# A nanobody against a LytTR family protein

## The surface under the binder

The nanobody covers a patch of helices, strands and loops in the C-terminal half of its target, where hydrophobic side chains lie among charged ones. The target is a LytTR family transcriptional regulator DNA-binding domain-containing protein from Eubacteriales, and the sequence may represent just one domain. Every structure and binding effect described here is computed, not measured.

Target sequence: MVENNVESVRENDRYLEAIINRKKRTIPIASIEYVESRGRKIVLHLGCGEMTFYSKISEIEEKLVNNGFVRVHQSFMVRMADISKISRTAIKCGKIEVPVSRRYYGELRKILE

Starting nanobody: QVQLVESGGGLVQPGGSLRLSCAASGISIRGALVGWYRQAPGKQRELVARSIFGSRTKYADSVKGRFTISRDNDKSTVYLQMNSLKPEDTAVYYCNIRTFISILSGSRDSWGQGTQVTVSS

This is the structural model for those sequences.
Amino acid sequence: MVENNVESVRENDRYLEAIINRKKRTIPIASIEYVESRGRKIVLHLGCGEMTFYSKISEIEEKLVNNGFVRVHQSFMVRMADISKISRTAIKCGKIEVPVSRRYYGELRKILE
Amino acid sequence: QVQLVESGGGLVQPGGSLRLSCAASGISIRGALVGWYRQAPGKQRELVARSIFGSRTKYADSVKGRFTISRDNDKSTVYLQMNSLKPEDTAVYYCNIRTFISILSGSRDSWGQGTQVTVSS
Repeated sequence: MVENNVESVRENDRYLEAIINRKKRTIPIASIEYVESRGRKIVLHLGCGEMTFYSKISEIEEKLVNNGFVRVHQSFMVRMADISKISRTAIKCGKIEVPVSRRYYGELRKILE
Repeated sequence: QVQLVESGGGLVQPGGSLRLSCAASGISIRGALVGWYRQAPGKQRELVARSIFGSRTKYADSVKGRFTISRDNDKSTVYLQMNSLKPEDTAVYYCNIRTFISILSGSRDSWGQGTQVTVSS
């Protein structure tokens, strides 16, 4: 509570920090399978479960883009190394498929090809 | 604050090898686009090699099979191993590191000041 919302999502190169249910959590970035935005909350999908906290996807993007994640949709980020197929509307990443927006598709093609 | 320093250039005979290094400070290269570009006198700067997240690489056709880009994320250093050098490889070689704030909002490029590679007998 003493820390403001900006500090509730702190990151170093290997970890995210967040306040979840009034407890400080440190989440290894390597454990994150993909990131989803639902309303005013971020959902980190970890394979074994989810972690949800208040934040903006743009703030998460700033922390993760240099850690191998890429935003592919207004509401989704995925790990670039896990991308197996890119189409105009969707991206397959490991066992999951997420939507991709037209603008993101164009920039991703430039990066990956 | 962000500083890129290239080293390893020099004069070498045709067929020789050089290894270029680019030490980055003030920035993490983990997940960044890193690359090497070169510019010969009277020519435009051209891409030589690019490494996108460690496992995906792209090379100019003229260097494919002879040059290898690599990186050490823990040391924030990018490398270019240049083998079987030819006179046409003579150029100033530049390190580039590109990071993103948001992929749609653009990227930030950092460039080194370059290192001269001269291949002549």

Numbering runs sequentially along each chain and follows no antibody scheme. In the starting model, CDR3 rests Ile103 and Leu104 on the target's C-terminal helix. The binder's Leu33, Ile52 and Phe100 gather around target Ile111, while CDR2 also reaches target Gly68, Ile83 and Leu112. Each candidate is made from the best design so far and compared with it. Replacements are always in the binder.

## Residue 53 and the CDR3 loop

The predicted effect of Phe53Ser on binding to the target is about nil. The CDR2 phenylalanine lies against target Gly68, whereas serine finds no lasting partner. Elsewhere, binder Arg50 gains a hydrogen bond to the backbone of target Lys110. Either the ring contributes little in this pose or the new bond offsets its loss. The starting design stays in place.

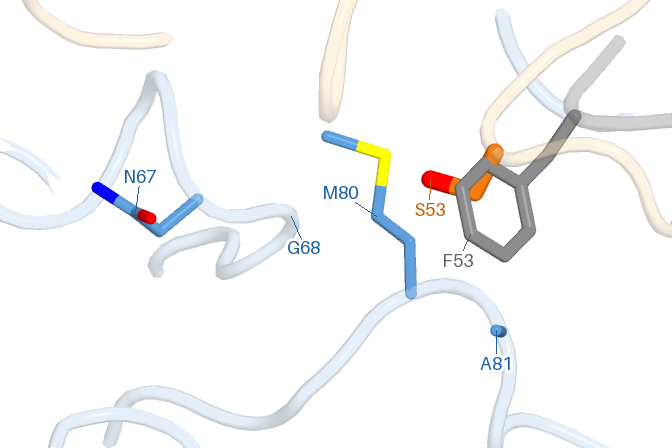
Phe53Ser near target Asn67, Gly68, Met80 and Ala81, with the old side chain gray, the new one orange and target residues blue, as in all the close-ups. These views use one predicted model apiece and draw its polar contacts as dashes; only those that persist from model to model count as bonds in the text.

Ile103Tyr is likely a setback. This CDR3 isoleucine nestles among target Val70, Tyr104, Glu107, Leu108 and Ile111, and with tyrosine the binder has no reliable modelled position. A compact aliphatic side chain seems to suit this largely hydrophobic site better than a long ring with a polar tip. Ile103 is retained.

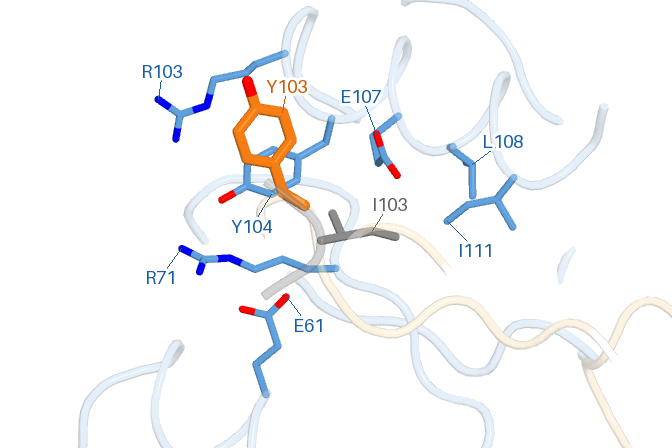
Ile103Tyr with target Glu61, Arg71, Arg103, Tyr104, Glu107, Leu108 and Ile111.

With Thr99Leu, the predicted interaction is essentially undisturbed. Threonine, in CDR3, only grazes target Asn66, and leucine settles against it. Binder Phe53 also gains contact with target Met80, but binder Ile103 loses contact with target Glu107. These shifts apparently balance, and the replacement is not carried forward.

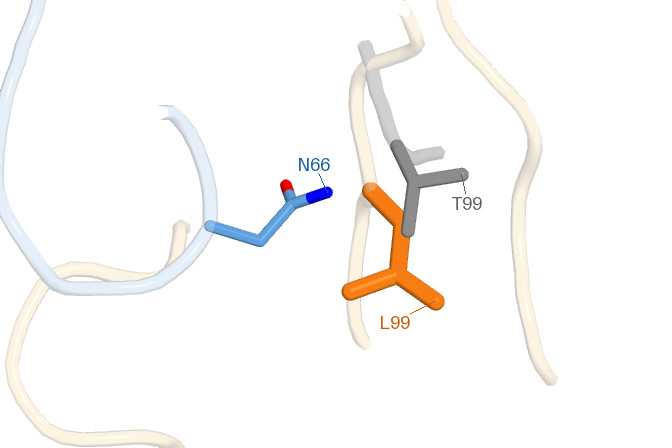
Thr99Leu beside target Asn66.

It would seem that Arg50Glu and Ser102Tyr together leave predicted affinity lower. Beforehand, Arg50 in CDR2 just reaches target Lys110, and Ser102 in CDR3 forms a hydrogen bond to target Glu61. Afterward, the placement of the binder is uncertain. Glutamate might be expected to complement the lysine, while tyrosine may be too large for the serine's spot, but their effects cannot be separated. Both are dropped.

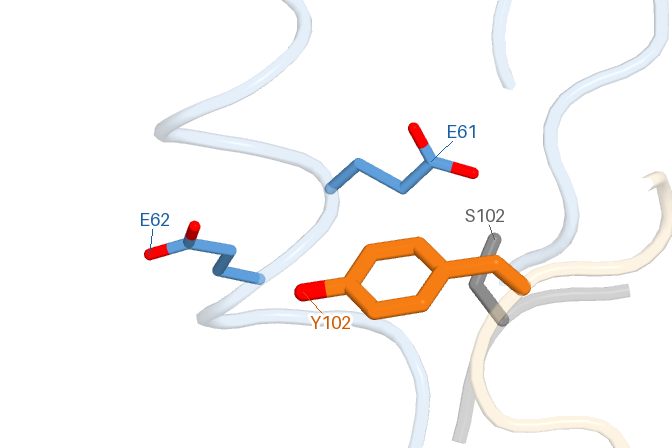
Ser102Tyr, one replacement of the pair, near target Glu61 and Glu62.

Ile103Glu with Leu104Ile is predicted to be unfavorable. The original CDR3 pair covers the hydrophobic site and the adjoining helix face, where Leu104 lies on target Arg103, Tyr104 and Glu107. The candidate yields no dependable complex. Putting a negative charge among nonpolar groups and near target Glu107 is plausibly costly, although the altered branching at binder position 104 may also matter. The original pair stays.

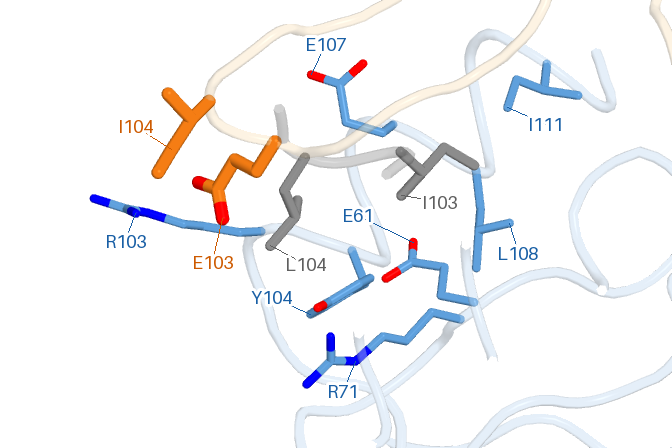
Ile103Glu and Leu104Ile laid onto the earlier design's pose, with target Glu61, Arg71, Arg103, Tyr104, Glu107, Leu108 and Ile111.

## The edge around target Glu61 and Asn67

Arg30Leu with Ile101Lys is likely an improvement. Arg30, in CDR1, sits close to the similarly charged target Arg14, whereas leucine is neutral and rests on target Asn67. In CDR3, Ile101 brushes target Glu62 and Val65, and lysine makes equally faint contact with these and with Glu61. Relief of repulsion and a positive charge near acidic residues are both reasonable explanations, and neither is tested alone. This candidate becomes the best design so far.

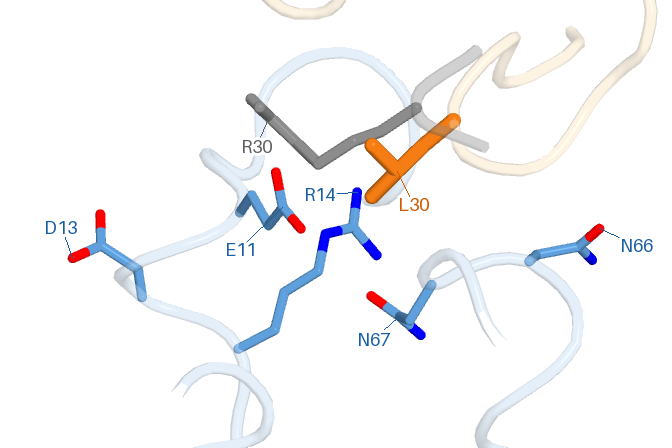
Arg30Leu, one replacement of the pair, with target Glu11, Asp13, Arg14, Asn66 and Asn67.

Due to Ser102Ile, the modelled interaction is undermined. The serine's hydrogen bond to target Glu61 gives way to isoleucine pressed against Glu61 and Glu62. Binder Gly54 gains a backbone-to-backbone hydrogen bond with target Met80, but the net result is still a loss. Two carboxylates are probably poor neighbors for a larger side chain that cannot donate a hydrogen bond. Ser102 remains.

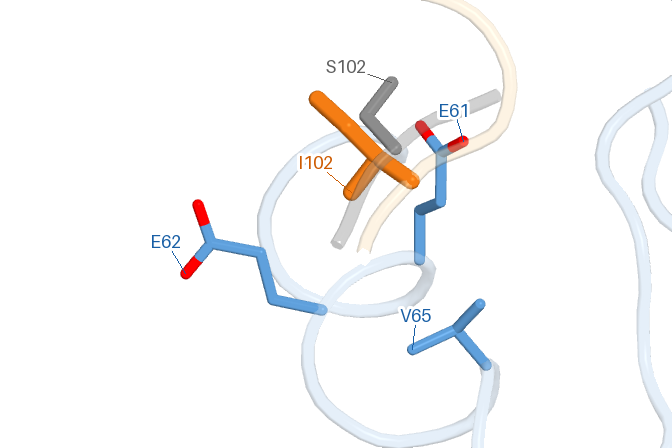
Ser102Ile against target Glu61, Glu62 and Val65.

## Contacts across the three loops

Ile27His and Phe53Arg together appear to leave predicted affinity lower. Ile27, in CDR1, has no persistent target contact, and Phe53 in this design only skims target Met80. With both replaced, the model settles on no clear arrangement. Such sparse contacts do not explain the loss, and the pair is set aside.

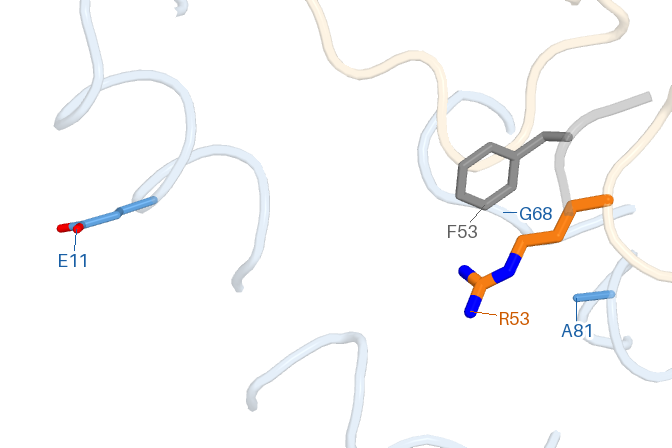
Phe53Arg, one replacement of the pair, near target Glu11, Gly68 and Ala81.

Leu104His is computed to be unfavorable for binding. Leucine lies across target Arg103, Tyr104 and Glu107, but the histidine candidate cannot be placed with confidence. Although two of those neighbors are charged, their hydrocarbon stems and the tyrosine ring can form a nonpolar surface, which may suit leucine better than a polar imidazole. Leu104 is kept.

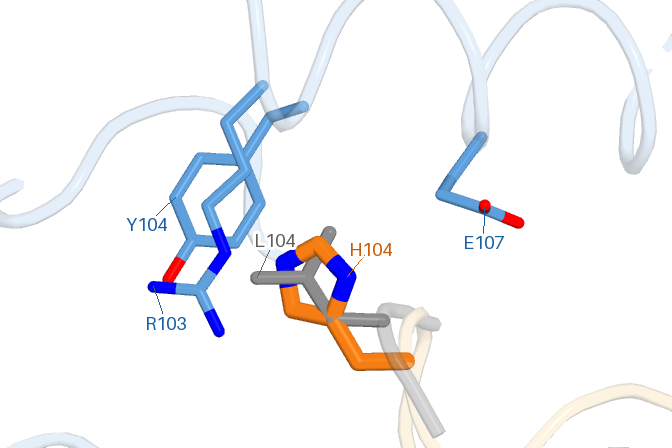
Leu104His beside target Arg103, Tyr104 and Glu107.

Gly54Arg with Lys101Glu is likely a major setback. Gly54, in CDR2, lightly touches target Ala81, and Lys101 hovers by target Glu61, Glu62 and Val65. The candidate has no trustworthy binding mode. Arginine may crowd a close backbone approach, and glutamate brings negative charge to an already acidic patch. Either or both could be responsible, and neither is adopted.

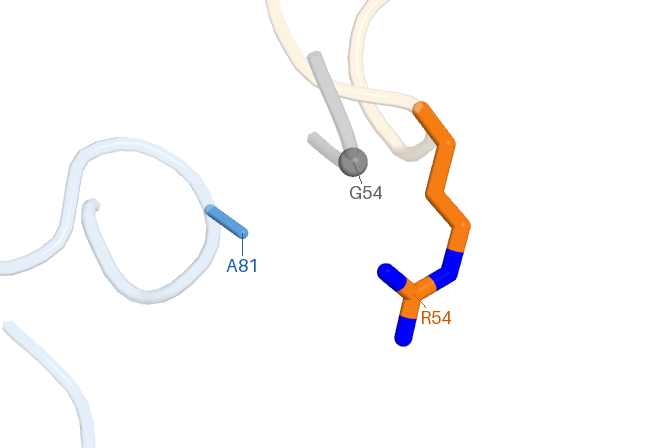
Gly54Arg, one replacement of the pair, laid onto the earlier design's pose beside target Ala81.

Due to Gly26Arg and Ser102Ile, the predicted interaction is weakened. Gly26, in CDR1, has no regular partner on the target, while Ser102 supplies the hydrogen bond to target Glu61. The new contacts cannot be read because the pose is uncertain. Ser102Ile is already unfavorable alone in this same design, so it may account for the result, leaving the arginine's effect unknown. Both are discarded.

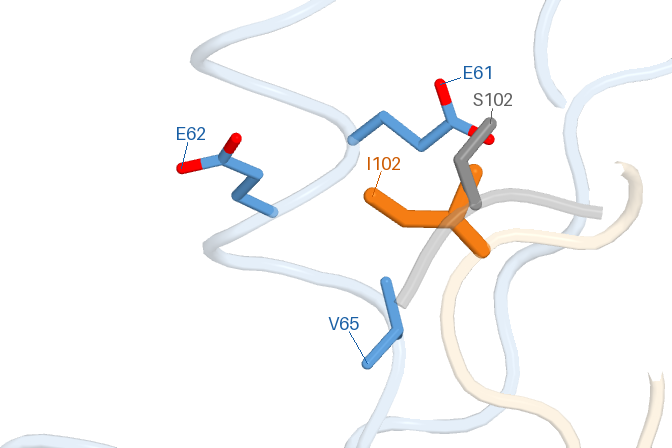
Ser102Ile, one replacement of the pair, near target Glu61, Glu62 and Val65.

## The stretch from target Met80 to Ile86 and its neighbors

It would seem that Arg56Leu leaves predicted affinity higher. In the best design so far, this CDR2 arginine forms a salt bridge with target Glu113. Leucine instead lies against the strand residues Ser84 and Ile86, and binder Gly54 gains a backbone-to-backbone hydrogen bond with target Met80. A salt bridge to a chain's mobile end may be worth less than nonpolar packing and a closer backbone fit. Leu56 is carried forward.

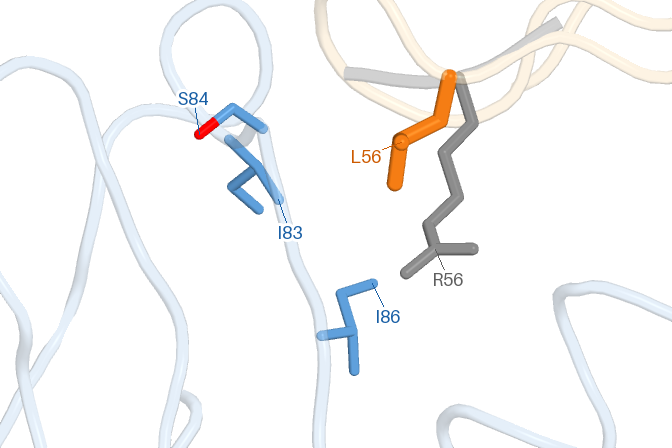
Arg56Leu with target Ile83, Ser84 and Ile86, the old binder laid onto the new pose.

The computed verdict on Gly106Asn is unfavorable. This CDR3 glycine makes glancing contact with target Ile111, and asparagine holds no stable contact at all. The losses extend elsewhere: binder Leu56 leaves target Ser84, and binder Phe100 leaves target Val70 and Met80. Glycine may permit a loop shape that seats these other residues, and it stays.

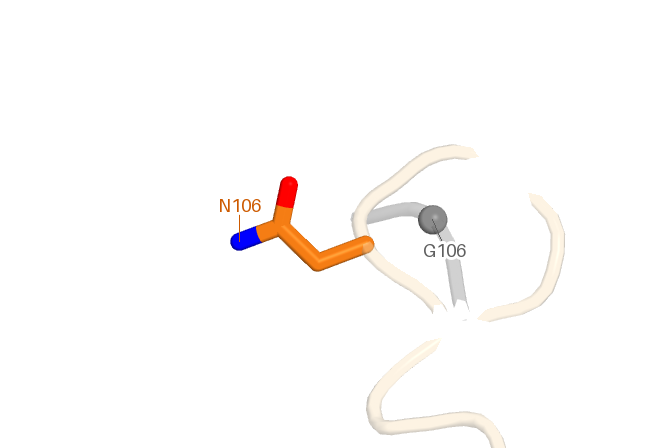
Gly106Asn with the old binder laid onto the new pose and no target residue close enough to be drawn.

Gly31Leu with Ile52Val is likely a gain. Gly31, in CDR1, scarcely reaches target Val65, Gly68 and Met80, whereas leucine fits against Asn66, Gly68 and Met80. In CDR2, valine keeps the isoleucine's contact with target Leu112. The gain comes despite the loss of binder Leu30's contact with target Asn67 and of the hydrogen bond from binder Ser102 to target Glu61. Leucine filling an empty space is an appealing explanation, but the smaller valine could also help the fit. Both enter the best design so far.

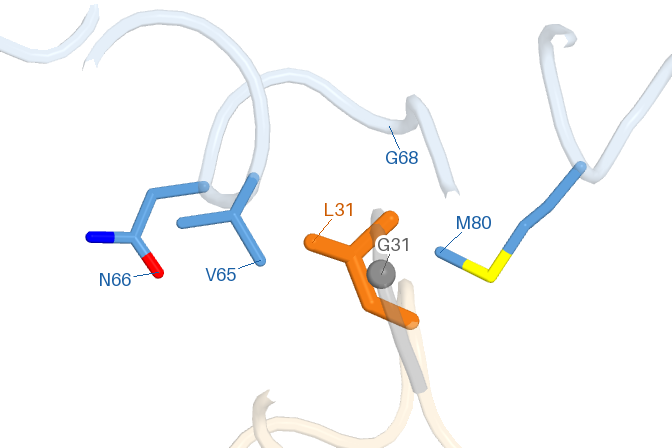
Gly31Leu, one replacement of the pair, with target Val65, Asn66, Gly68 and Met80.

Due to Phe53Ser, the modelled interaction is reinforced. The phenylalanine by now lies against target Met80, Ile83 and Leu108. Serine instead contacts Ala81 and forms a hydrogen bond to the backbone of Ile83. Around it, binder Leu30 regains target Asn67, Val52 meets target Met80, and Ser55 meets target Ser84. Meanwhile, binder Leu31 loses target Asn66, Leu33 loses target Ile111, and Phe100 loses target Val70.

The same replacement makes little difference in the starting design, so its value evidently depends on context. The intervening changes may have brought CDR2 to where a small polar side chain can reach the target's backbone. Ser53 is carried forward.

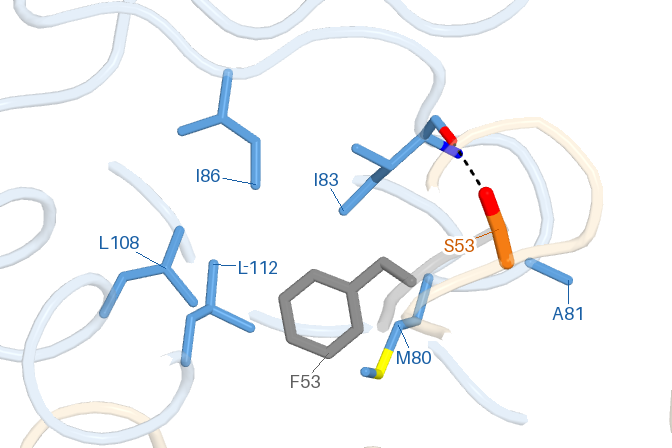
Phe53Ser among target Met80, Ala81, Ile83, Ile86, Leu108 and Leu112.

## The site between target Val70 and Ile111

Ile103Gln appears to leave predicted affinity far lower. Isoleucine still occupies its site among target Val70, Tyr104, Glu107, Leu108 and Ile111, and with glutamine no convincing complex emerges. Glutamine is uncharged and not much larger, which suggests that polarity or the loss of the branched shape is enough to spoil the fit. This agrees with the tyrosine and glutamate candidates, and Ile103 is retained.

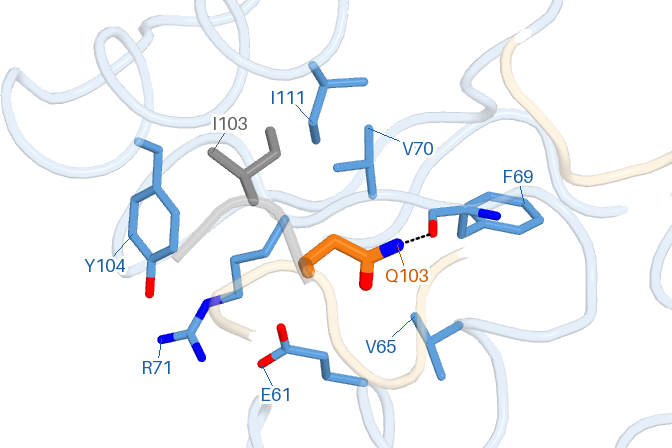
Ile103Gln with target Glu61, Val65, Phe69, Val70, Arg71, Tyr104 and Ile111.

## The assembled interface

The best design overall carries Arg30Leu, Gly31Leu, Ile52Val, Phe53Ser, Arg56Leu and Ile101Lys. It is predicted to bind far better than the starting design, and its interface is modelled with confidence.

Final nanobody: QVQLVESGGGLVQPGGSLRLSCAASGISILLALVGWYRQAPGKQRELVARSVSGSLTKYADSVKGRFTISRDNDKSTVYLQMNSLKPEDTAVYYCNIRTFKSILSGSRDSWGQGTQVTVSS

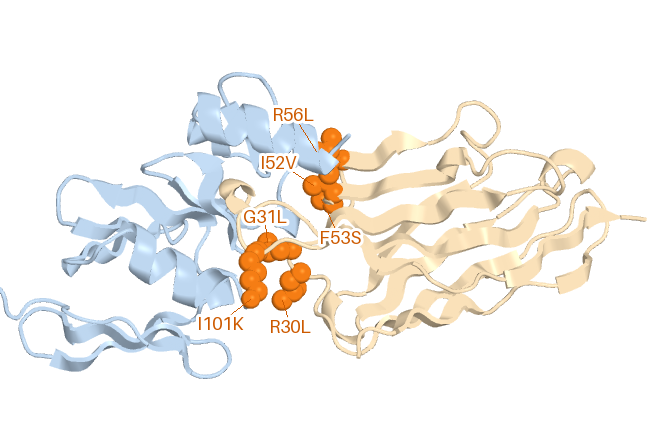
The whole final complex, with the target pale blue, the binder pale orange and the side chains that differ from the start shown as orange spheres.

## What this target wants from a binder

The predictions favor an aliphatic anchor in CDR3: Ile103 in the site bounded by target Val70, Tyr104, Leu108 and Ile111, with Leu104 on the adjoining helix face. Binder Arg98, Phe100 and Ser107 also surround target Ile111, the arginine bonding to its backbone, while Leu33 covers target Leu112.

Nonpolar side chains are favored around target Met80 too, where binder Leu31, Val52 and Phe100 converge, though Leu31 and Val52 are tested only together. Along the neighboring stretch, the models prefer leucine at binder position 56 against target Ile86 and, in that setting, a small serine at 53 bonded to the backbone of target Ile83. Neutral Leu30 and positive Lys101 are supported as a pair.

The predictions argue against polar or bulky aromatic residues at binder position 103, histidine at 104, and large side chains in place of Ser102 or Gly106. On evidence from a paired change only, they also discourage bulk at 54 and negative charge at 101, near target Glu61 and Glu62.